Client: The target is a thioredoxin domain-containing protein from Paenibacillus, possibly just one domain of it.

Target sequence: MHSKLDRIFRAKAGDRDELLQNYSVGDLFPSEPIVLEGEERFLFCFISLYCLDCVDLLPHLNKMSELFSGEFILFTDASHEENMEIADHFGYKFTLISCTKEELAMKYRVYLTPFIYVLDSNSVVIAAHNVQNEAELMRLLKSLSLLKPLTTAEAGGSS

Starting minibinder: NSSFIKSEFAKNAKEKSDEEFLELIREYYKAKGYSKIASFFSDEELLEIVDNYLEKRGLEKKKQ

In silico complex, binder last:
């Protein structure tokens, strides 16, 4: 873990890096208060505005949320008001959650950003990965068969 | 363009002043159309973002 995006955690974890673990596939994820209903899969995407790679990801998230076979939820370290401005700027229609530094590390076990967890409807982790950019996120979702099928209209359209 | 501006962060990073980095990161946000998002941050926070970017790529600033 060498990204400065983890600096909120690195100072605490200097000589204890081996104790910092994300949730693993098969773990029960602490998704409260988010209700996991209406879909079979949920993508929890975690970013930091102190990470330029995360900032570069922002314009791609609408497309990713539309292509993901399930519900997409974005978590940021911005304030609620800043999240509203970001959502307004990009036209986001998915849920956008403001997180504290403590929640990222202690509740969600996120130490590198951008980071994703994919959950099933029982809040069980199906995938947990650090991704660096839109292309990596797309490849990951494709490899896990988590993208919506193409239709004739979508195959013939721009995107 | 924003790709060119990002490449400028790394170029001669050890020789750039804080003011030069601030100018570059502000140009980056302007080129992306993110001036509103850039306004969330103080100068110290913008420099932190630059530091994070450079560290992730194994680079360092000479001036701190």
């Amino acid at each position: 873990m060498h990204s400065k995006l983890d600096r909120i955690f690195r100072a605490k974890a200097g000589d204890r890096d081996e104790l910092l673990q994300n949730y693993s596939v098969g773990d029960l994820f602490p998704s409260e208060p988010i209700v996991l209903e209406g879909e079979e899969r949920f993508l929890f995407c975690f970013i930091s505005l102190y990470c330029l790679d995360c900032v570069d990801l922002l314009p791609h998230l609408n497309k990713m949320s539309e292509l993901f076979s399930g519900e997409f939820i974005l978590f940021t370290d911005a304030s609620h008001e800043e999240n509203m401005e970001i959502a307004d700027h990009f036209g986001y229609k998915f849920t956008l959650i403001s997180c504290t530094k403590e929640e990222l590390a202690m509740k969600y076990r996120v130490y590198l950003t951008p980071f994703i967890y994919v959950l099933d409807s029982n809040s069980v982790v199906i995938a947990a990965h650090n991704v660096q950019n839109e292309a990596e996120l797309m490849r990951l979702l494709k490899s896990l068969s988590l993208l919506k099928p193409l239709t004739t209209a979508e195959a013939g359209g721009s995107s | 363009n924003s790709s060119f501006i990002k490449s400028e962060f790394a170029k001669n990073a050890k020789e750039k002043s804080d003011e030069e980095f601030l100018e570059l990161i502000r140009e980056y946000y302007k080129a992306k159309g993110y001036s509103k998002i850039a306004s969330f941050f103080s100068d110290e926070e913008l420099l932190e973002i630059v530091d994070n970017y450079l560290e992730k790529r194994g680079l360092e600033k000479k001036k701190q």

All structures and binding effects here are computed estimates, and none has been tested experimentally.

Client: The first variant carries binder mutations A10E and I37M. Ala10, in helix 1, has no steady target contact, while Ile37, in helix 3, packs against the target's Ile86 and Phe90. Does it show enhanced predicted affinity over the starting design?

Consultant: Yes, enhanced, so it becomes the template. Met37 lies against the target's Val55 and Leu58, and binder Tyr28 also picks up Val55. Flexible methionine may fit this hydrophobic patch better, though Glu10, which makes no steady contact, could contribute indirectly.

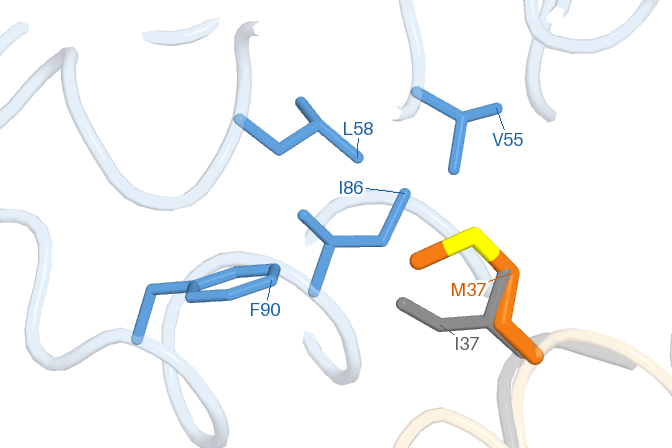
I37M beside target Val55, Leu58, Ile86 and Phe90, with the old side chain gray, the new one orange and target residues blue. Here and below, any dashes link polar atoms that lie close in one sampled model; the text counts only contacts that most of the models share.

Client: Ile5, in helix 1, has no lasting target contact, and Lys36, in helix 3, only grazes the target's Glu85. Tell me what I5S with K36D does to predicted affinity.

Consultant: Lowers it, so the template stays. The binder shifts, with Asp36 against the target's His89 and Ser5 making no contact. Binder Tyr29 takes over Tyr28's packing, and Lys32 loses its salt bridge to target Asp56. Aspartate may be unwelcome near acidic Glu85, or serine may loosen the binder's fold.

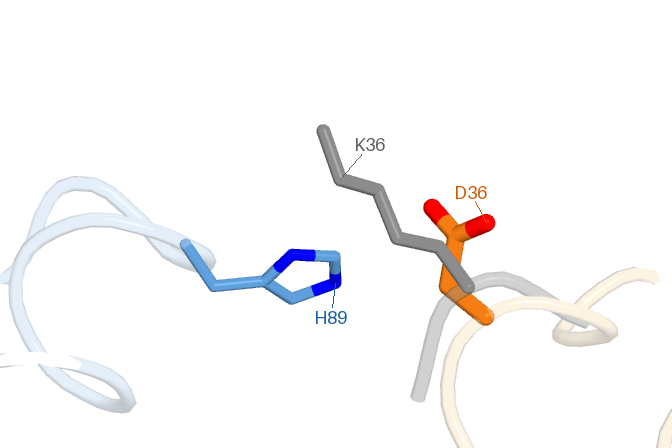
K36D with target His89, the old binder superimposed on the new pose.

Client: Tyr28, in helix 2, packs on the target's Leu52 and Val55 and hydrogen-bonds to its Asp56. Asn52, in the binder's helix 4, hydrogen-bonds to the backbone of target Tyr50. How's modeled binding affected by Y28K with N52E?

Consultant: Very negatively. Lys28 keeps Leu52 and forms a salt bridge with Asp56, but loses Val55, while Glu52 merely brushes Tyr50. Binder Lys6 also loses its bridge to Asp56. The new charge pair apparently cannot repay the lost ring packing and hydrogen bonding, though either mutation could dominate.

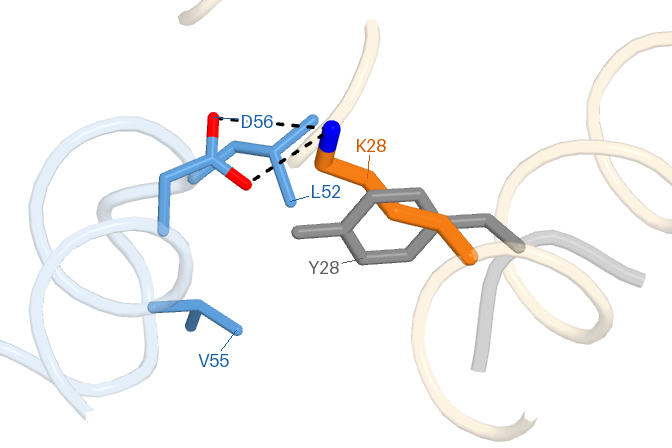
Y28K with target Leu52, Val55 and Asp56.

Client: Phe40, in helix 3, rests against the target's Leu49, Glu82, Glu85 and Ile86. Is F40H predicted to be a gain-of-affinity substitution?

Consultant: No, it reduces affinity. His40 packs against Glu85 and hydrogen-bonds to it, but lets go of the other residues. A smaller, more polar ring probably covers Leu49 and Ile86 too poorly for the hydrogen bond to compensate.

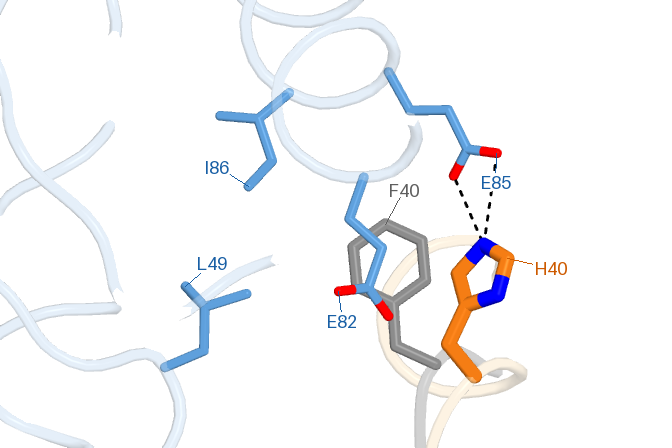
F40H with target Leu49, Glu82, Glu85 and Ile86.

Client: Tyr34, also in helix 3, contacts the target's Val55, His89 and Phe90. Is Y34L expected to strengthen binding?

Consultant: No, binding gets much weaker. Leu34 retains only Phe90. Within the binder, Met37 gains target Ile86, but Phe40 slips off target Leu49 and Glu82. Hydrophobicity alone seems insufficient here: tyrosine's long, flat side chain spans a surface that leucine cannot.

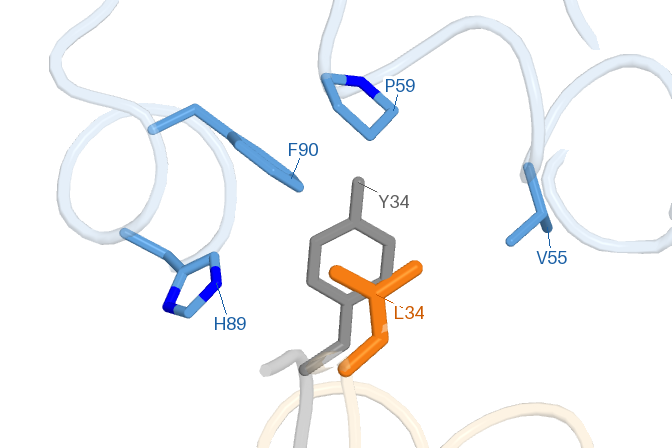
Y34L with target Val55, Pro59, His89 and Phe90.

Client: F40P replaces the ring over the target's Leu49, Glu82, Glu85 and Ile86, and E48Y replaces a helix 4 glutamate lying against its Tyr50. Is the binder improved by this pair in the predictions?

Consultant: It appears not; binding worsens sharply. The variant has no reliable placement on the target, so I can't describe new contacts. Proline removes the aromatic surface and could distort helix 3, but Tyr48 may share the blame.

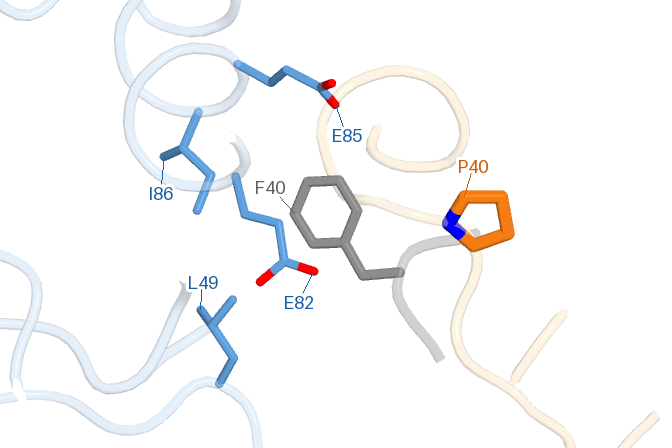
F40P superimposed on the template's pose, with target Leu49, Glu82, Glu85 and Ile86.

Client: In helix 4, Glu45 packs against and hydrogen-bonds to the target's Tyr50, and Arg57 forms a salt bridge with its Asp53. Does the E45Q, R57K variant show enhanced predicted affinity over the template?

Consultant: No, diminished. Gln45 preserves both interactions with Tyr50, whereas Lys57 has no steady contact. The missing bridge is the likelier cause, since lysine keeps the charge but lacks arginine's reach and broad hydrogen-bonding tip. Still, neither mutation appears alone.

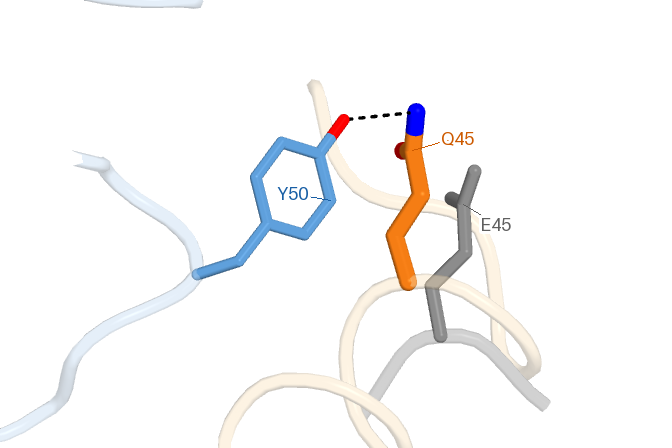
E45Q with target Tyr50.

Client: Neither Glu8, in helix 1, nor Lys61, in a loop near the binder's end, touches the target consistently. Tell me what E8Q with K61R does to computed affinity.

Consultant: Raises it, and both mutations join the template. Neither new residue makes a steady contact, and binder Lys56 even loses its hydrogen bond to target Gln132. The contacts don't explain this gain.

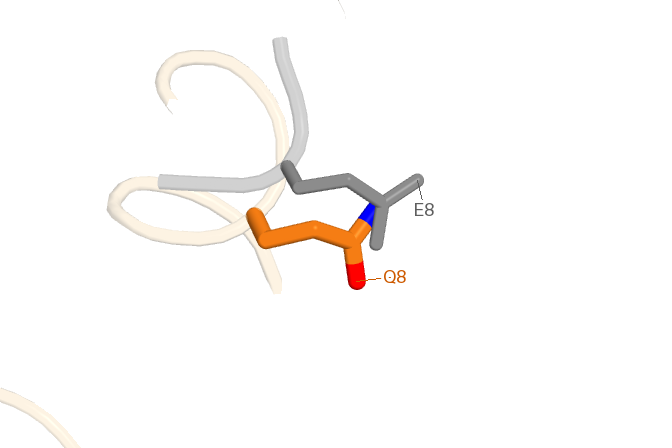
E8Q, with no target residue close enough to be drawn.

Client: The binder's Phe9, in helix 1, packs on the target's Leu52, as does Tyr28, which also contacts Val55 and Asp56. How's predicted binding affected by F9V with Y28H?

Consultant: Negatively, by a wide margin. Val9 no longer reaches the target. His28 keeps Leu52 and the hydrogen bond to Asp56, but Val55 passes to binder Tyr29. Shrinking both aromatic residues probably leaves this hydrophobic ridge less well covered.

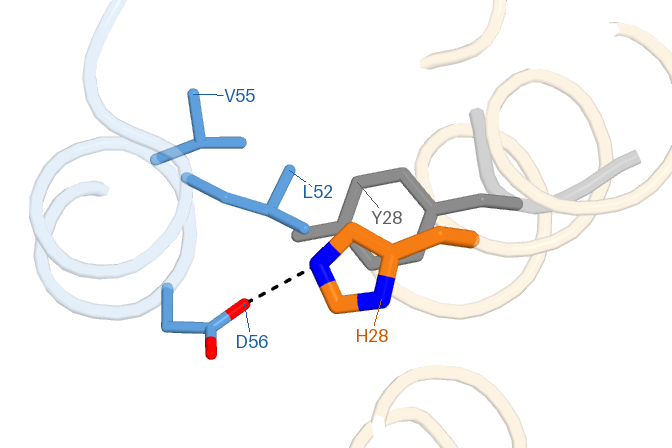
Y28H with target Leu52, Val55 and Asp56.

Client: In helix 4, Glu55 has no steady contact in the template, while Lys56 forms a salt bridge with the target's Asp53 and hydrogen-bonds to its Thr113 backbone. Is E55P with K56E a gain-of-affinity change in the model?

Consultant: No, it greatly reduces affinity. Glu56 puts a negative charge close to Asp53, turning attraction into likely repulsion. Pro55 makes no contact but may disrupt the helix, so charge reversal need not be the whole explanation.

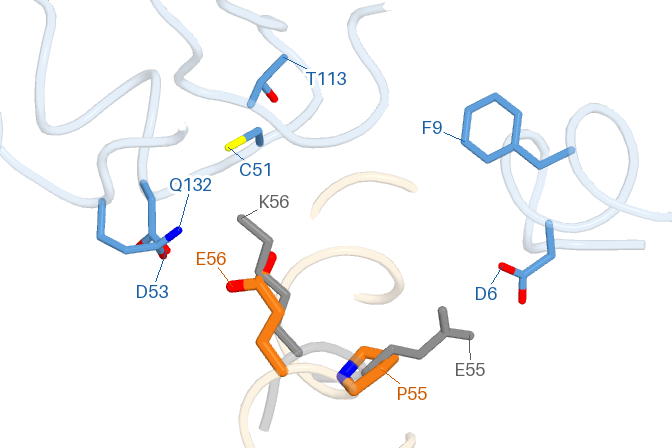
K56E and E55P with target Asp6, Phe9, Cys51, Asp53, Thr113 and Gln132.

Client: Y34V replaces the tyrosine touching the target's Val55, His89 and Phe90, and D51Y alters a helix 4 residue with no steady contact. Are they expected to strengthen binding?

Consultant: No, binding gets far weaker. Val34 holds only Phe90, and Tyr51 finds no partner. Binder Glu48 and Asn52 also lose their contacts with target Tyr50. The resemblance to Y34L suggests that a short side chain at 34 is costly, although D51Y may add to the damage.

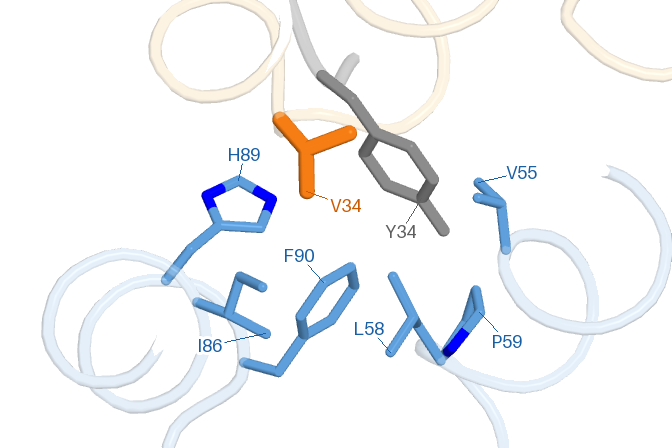
Y34V with target Val55, Leu58, Pro59, Ile86, His89 and Phe90.

Client: Take F40K with E48Q. Phe40 covers the target's Leu49, Glu82, Glu85 and Ile86, and Glu48 leans on its Tyr50. Is the binder predicted to improve?

Consultant: It appears not; binding worsens greatly. Lys40 makes a salt bridge to Glu85 but gives up the ring's packing, and Gln48 comes away from Tyr50. As with histidine, a polar link to Glu85 seems a poor trade for hydrophobic coverage, though the loss at 48 may matter too.

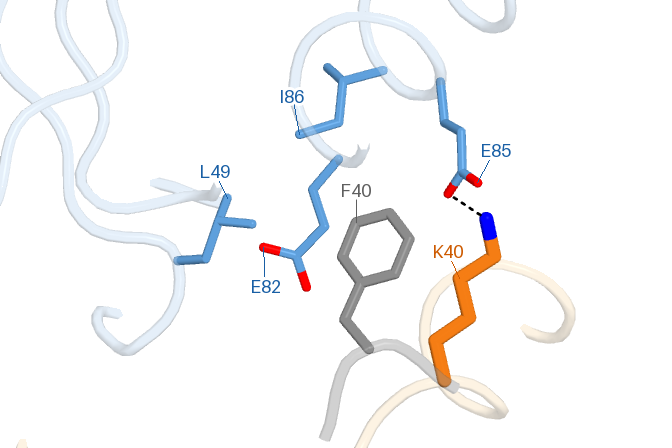
F40K with target Leu49, Glu82, Glu85 and Ile86.

Client: Y28R replaces the tyrosine on the target's Leu52, Val55 and Asp56, while E44Y changes a helix 4 residue without steady contact. Does this variant show enhanced predicted affinity over the template?

Consultant: No, greatly diminished. Arg28 packs on Leu52 and pairs with Asp56, and Tyr44 makes no lasting contact. Lysine, histidine and arginine at 28 all lose Val55, which suggests that tyrosine's packing matters, although each comes with a second mutation.

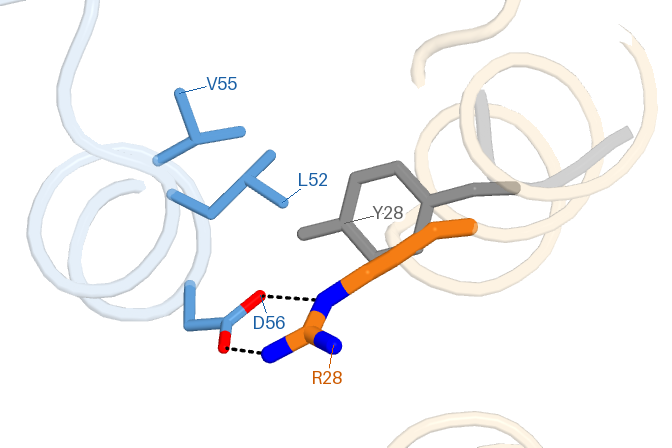
Y28R with target Leu52, Val55 and Asp56.

Client: Lys32, in helix 2, forms a salt bridge with the target's Asp56, and Glu44 has no regular target partner. Tell me what K32Y with E44V does to predicted affinity.

Consultant: Lowers it sharply, and the bound arrangement becomes too uncertain to read contacts from. Tyrosine cannot supply the positive charge that complements Asp56, and valine is a poor helix former, so either could be responsible.

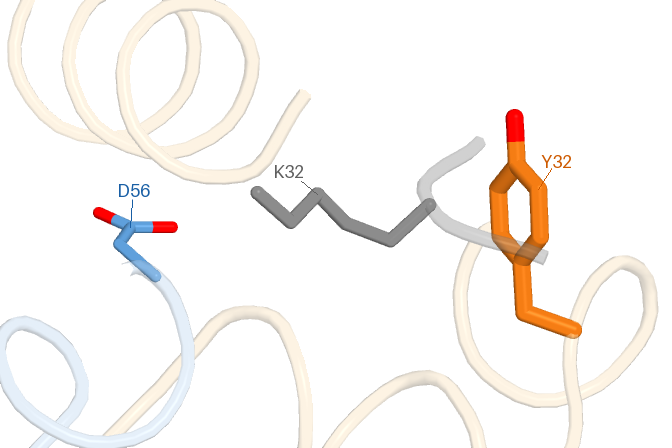
K32Y superimposed on the template's pose, with target Asp56.

Client: Glu48 packs against the target's Tyr50. How's modeled binding affected by E48N alone?

Consultant: Negatively. Asn48 only skims Tyr50, and binder Tyr28 loses target Val55. Asparagine may be too short to lie along the ring. Yet glutamine also loses this contact in its paired variant, so glutamate's charge may count as well as its length.

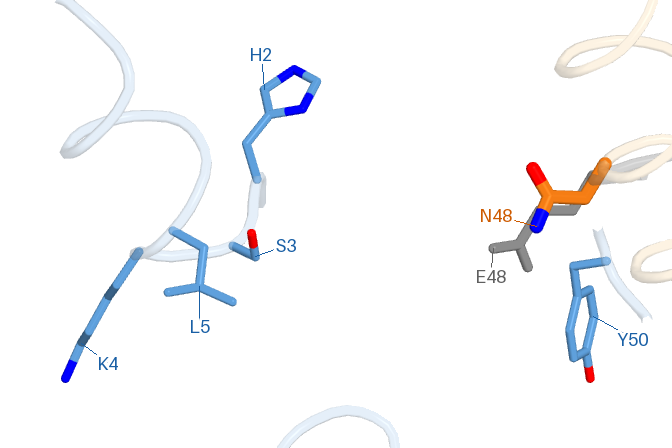
E48N with target His2, Ser3, Lys4, Leu5 and Tyr50.

Client: In the template, Met37 nestles against the target's Val55, Leu58 and Ile86. Is M37Q predicted to be a gain-of-affinity substitution?

Consultant: No, it reduces affinity severely, with no dependable bound pose. Glutamine is about methionine's size, so polarity is the likely problem: its amide would sit among greasy side chains that offer no hydrogen bonds.

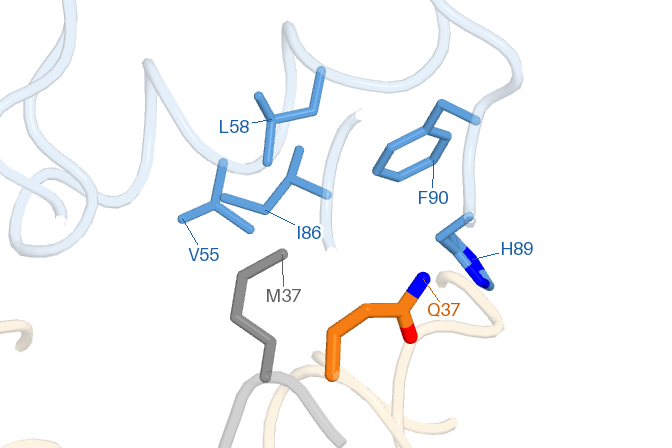
M37Q with target Val55, Leu58, Ile86, His89 and Phe90.

Client: Phe40 sits on the target's Leu49, Glu82, Glu85 and Ile86. Is F40W expected to strengthen binding?

Consultant: Yes, it strengthens binding, and Trp40 enters the template. It touches the same residues, and its larger ring system probably buries more of their surface. That fits the losses with histidine, lysine and proline, none of which offers a broad hydrophobic face.

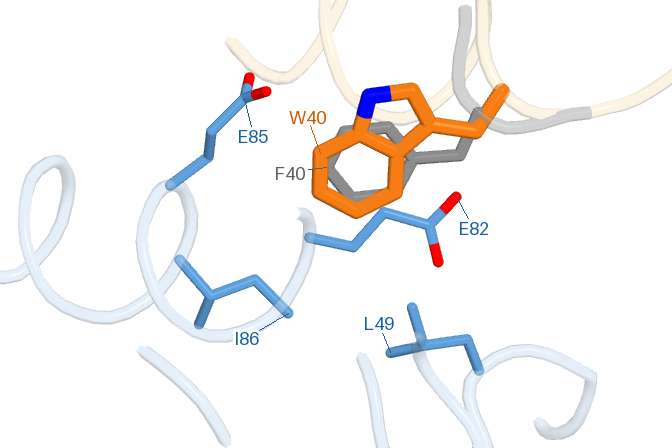
F40W with target Leu49, Glu82, Glu85 and Ile86.

Client: Tyr34 now packs on the target's Val55 and Phe90, and Phe41, in the loop after helix 3, on its Leu49 and Tyr50. Is the binder improved by Y34W with F41Y in the predictions?

Consultant: It appears not; binding worsens. Both keep their packing, while Trp34 adds target Pro59 and Tyr41 hydrogen-bonds to the Leu49 backbone. However, binder Lys32 loses its bridge to target Asp56, and Met37 moves from target Val55 to Leu58. The added bulk may displace useful neighbors, but I can't say which mutation is responsible.

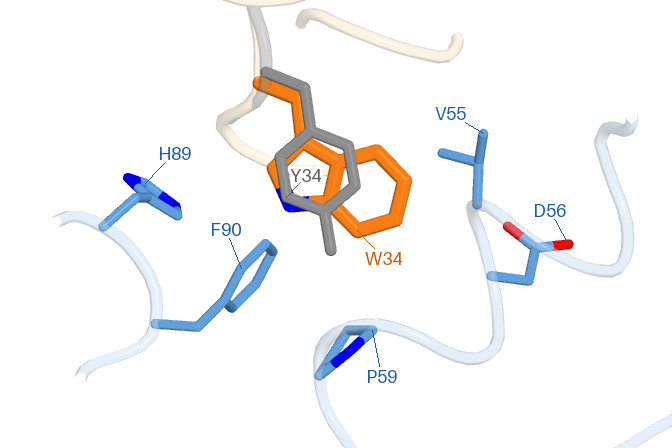
Y34W with target Val55, Asp56, Pro59, His89 and Phe90.

Client: Which design comes out best overall?

Consultant: The template carrying E8Q, A10E, I37M, F40W and K61R. Its predicted binding is far better than the starting design's, and its interface is modeled with confidence.

Final sequence: NSSFIKSQFEKNAKEKSDEEFLELIREYYKAKGYSKMASWFSDEELLEIVDNYLEKRGLERKKQ

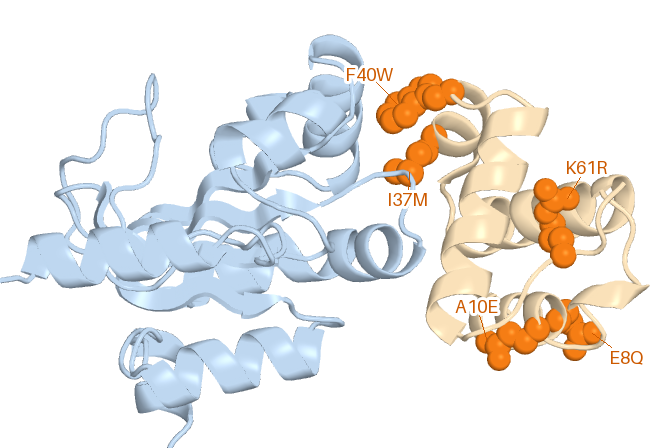
The final complex, with the target pale blue, the binder pale orange and side chains that differ from the start as orange spheres.

Client: What does this target want from a binder?

Consultant: The predictions favor broad hydrophobic coverage bordered by matching charges. The clearest evidence, from single mutations, supports tryptophan at binder position 40 over the target's Leu49, Glu82, Glu85 and Ile86; nonpolar methionine at 37 near its Val55; and tyrosine at 34 spanning its Val55 and Phe90.

The favored design also surrounds target Leu52 with binder Phe9, Tyr28, Ile49 and Tyr53. Binder Phe41, Glu45, Glu48 and Ile49 pack against target Tyr50, while Asn52 hydrogen-bonds to its backbone. Positive binder residues meet the target's acids: Lys6 and Lys32 at Asp56, Lys56 and Arg57 at Asp53, and Lys36 at Glu85. Support for these positions is less direct, coming mostly from paired mutations or contacts alone.

The predictions disfavor trading aromatic packing for a salt bridge or hydrogen bond, shortening 34 or 48, and making 37 polar. Negative charge beside target Asp53 and proline within the binder's helices also look risky. Extra bulk is favored at 40, but not when added at 34 and 41 together.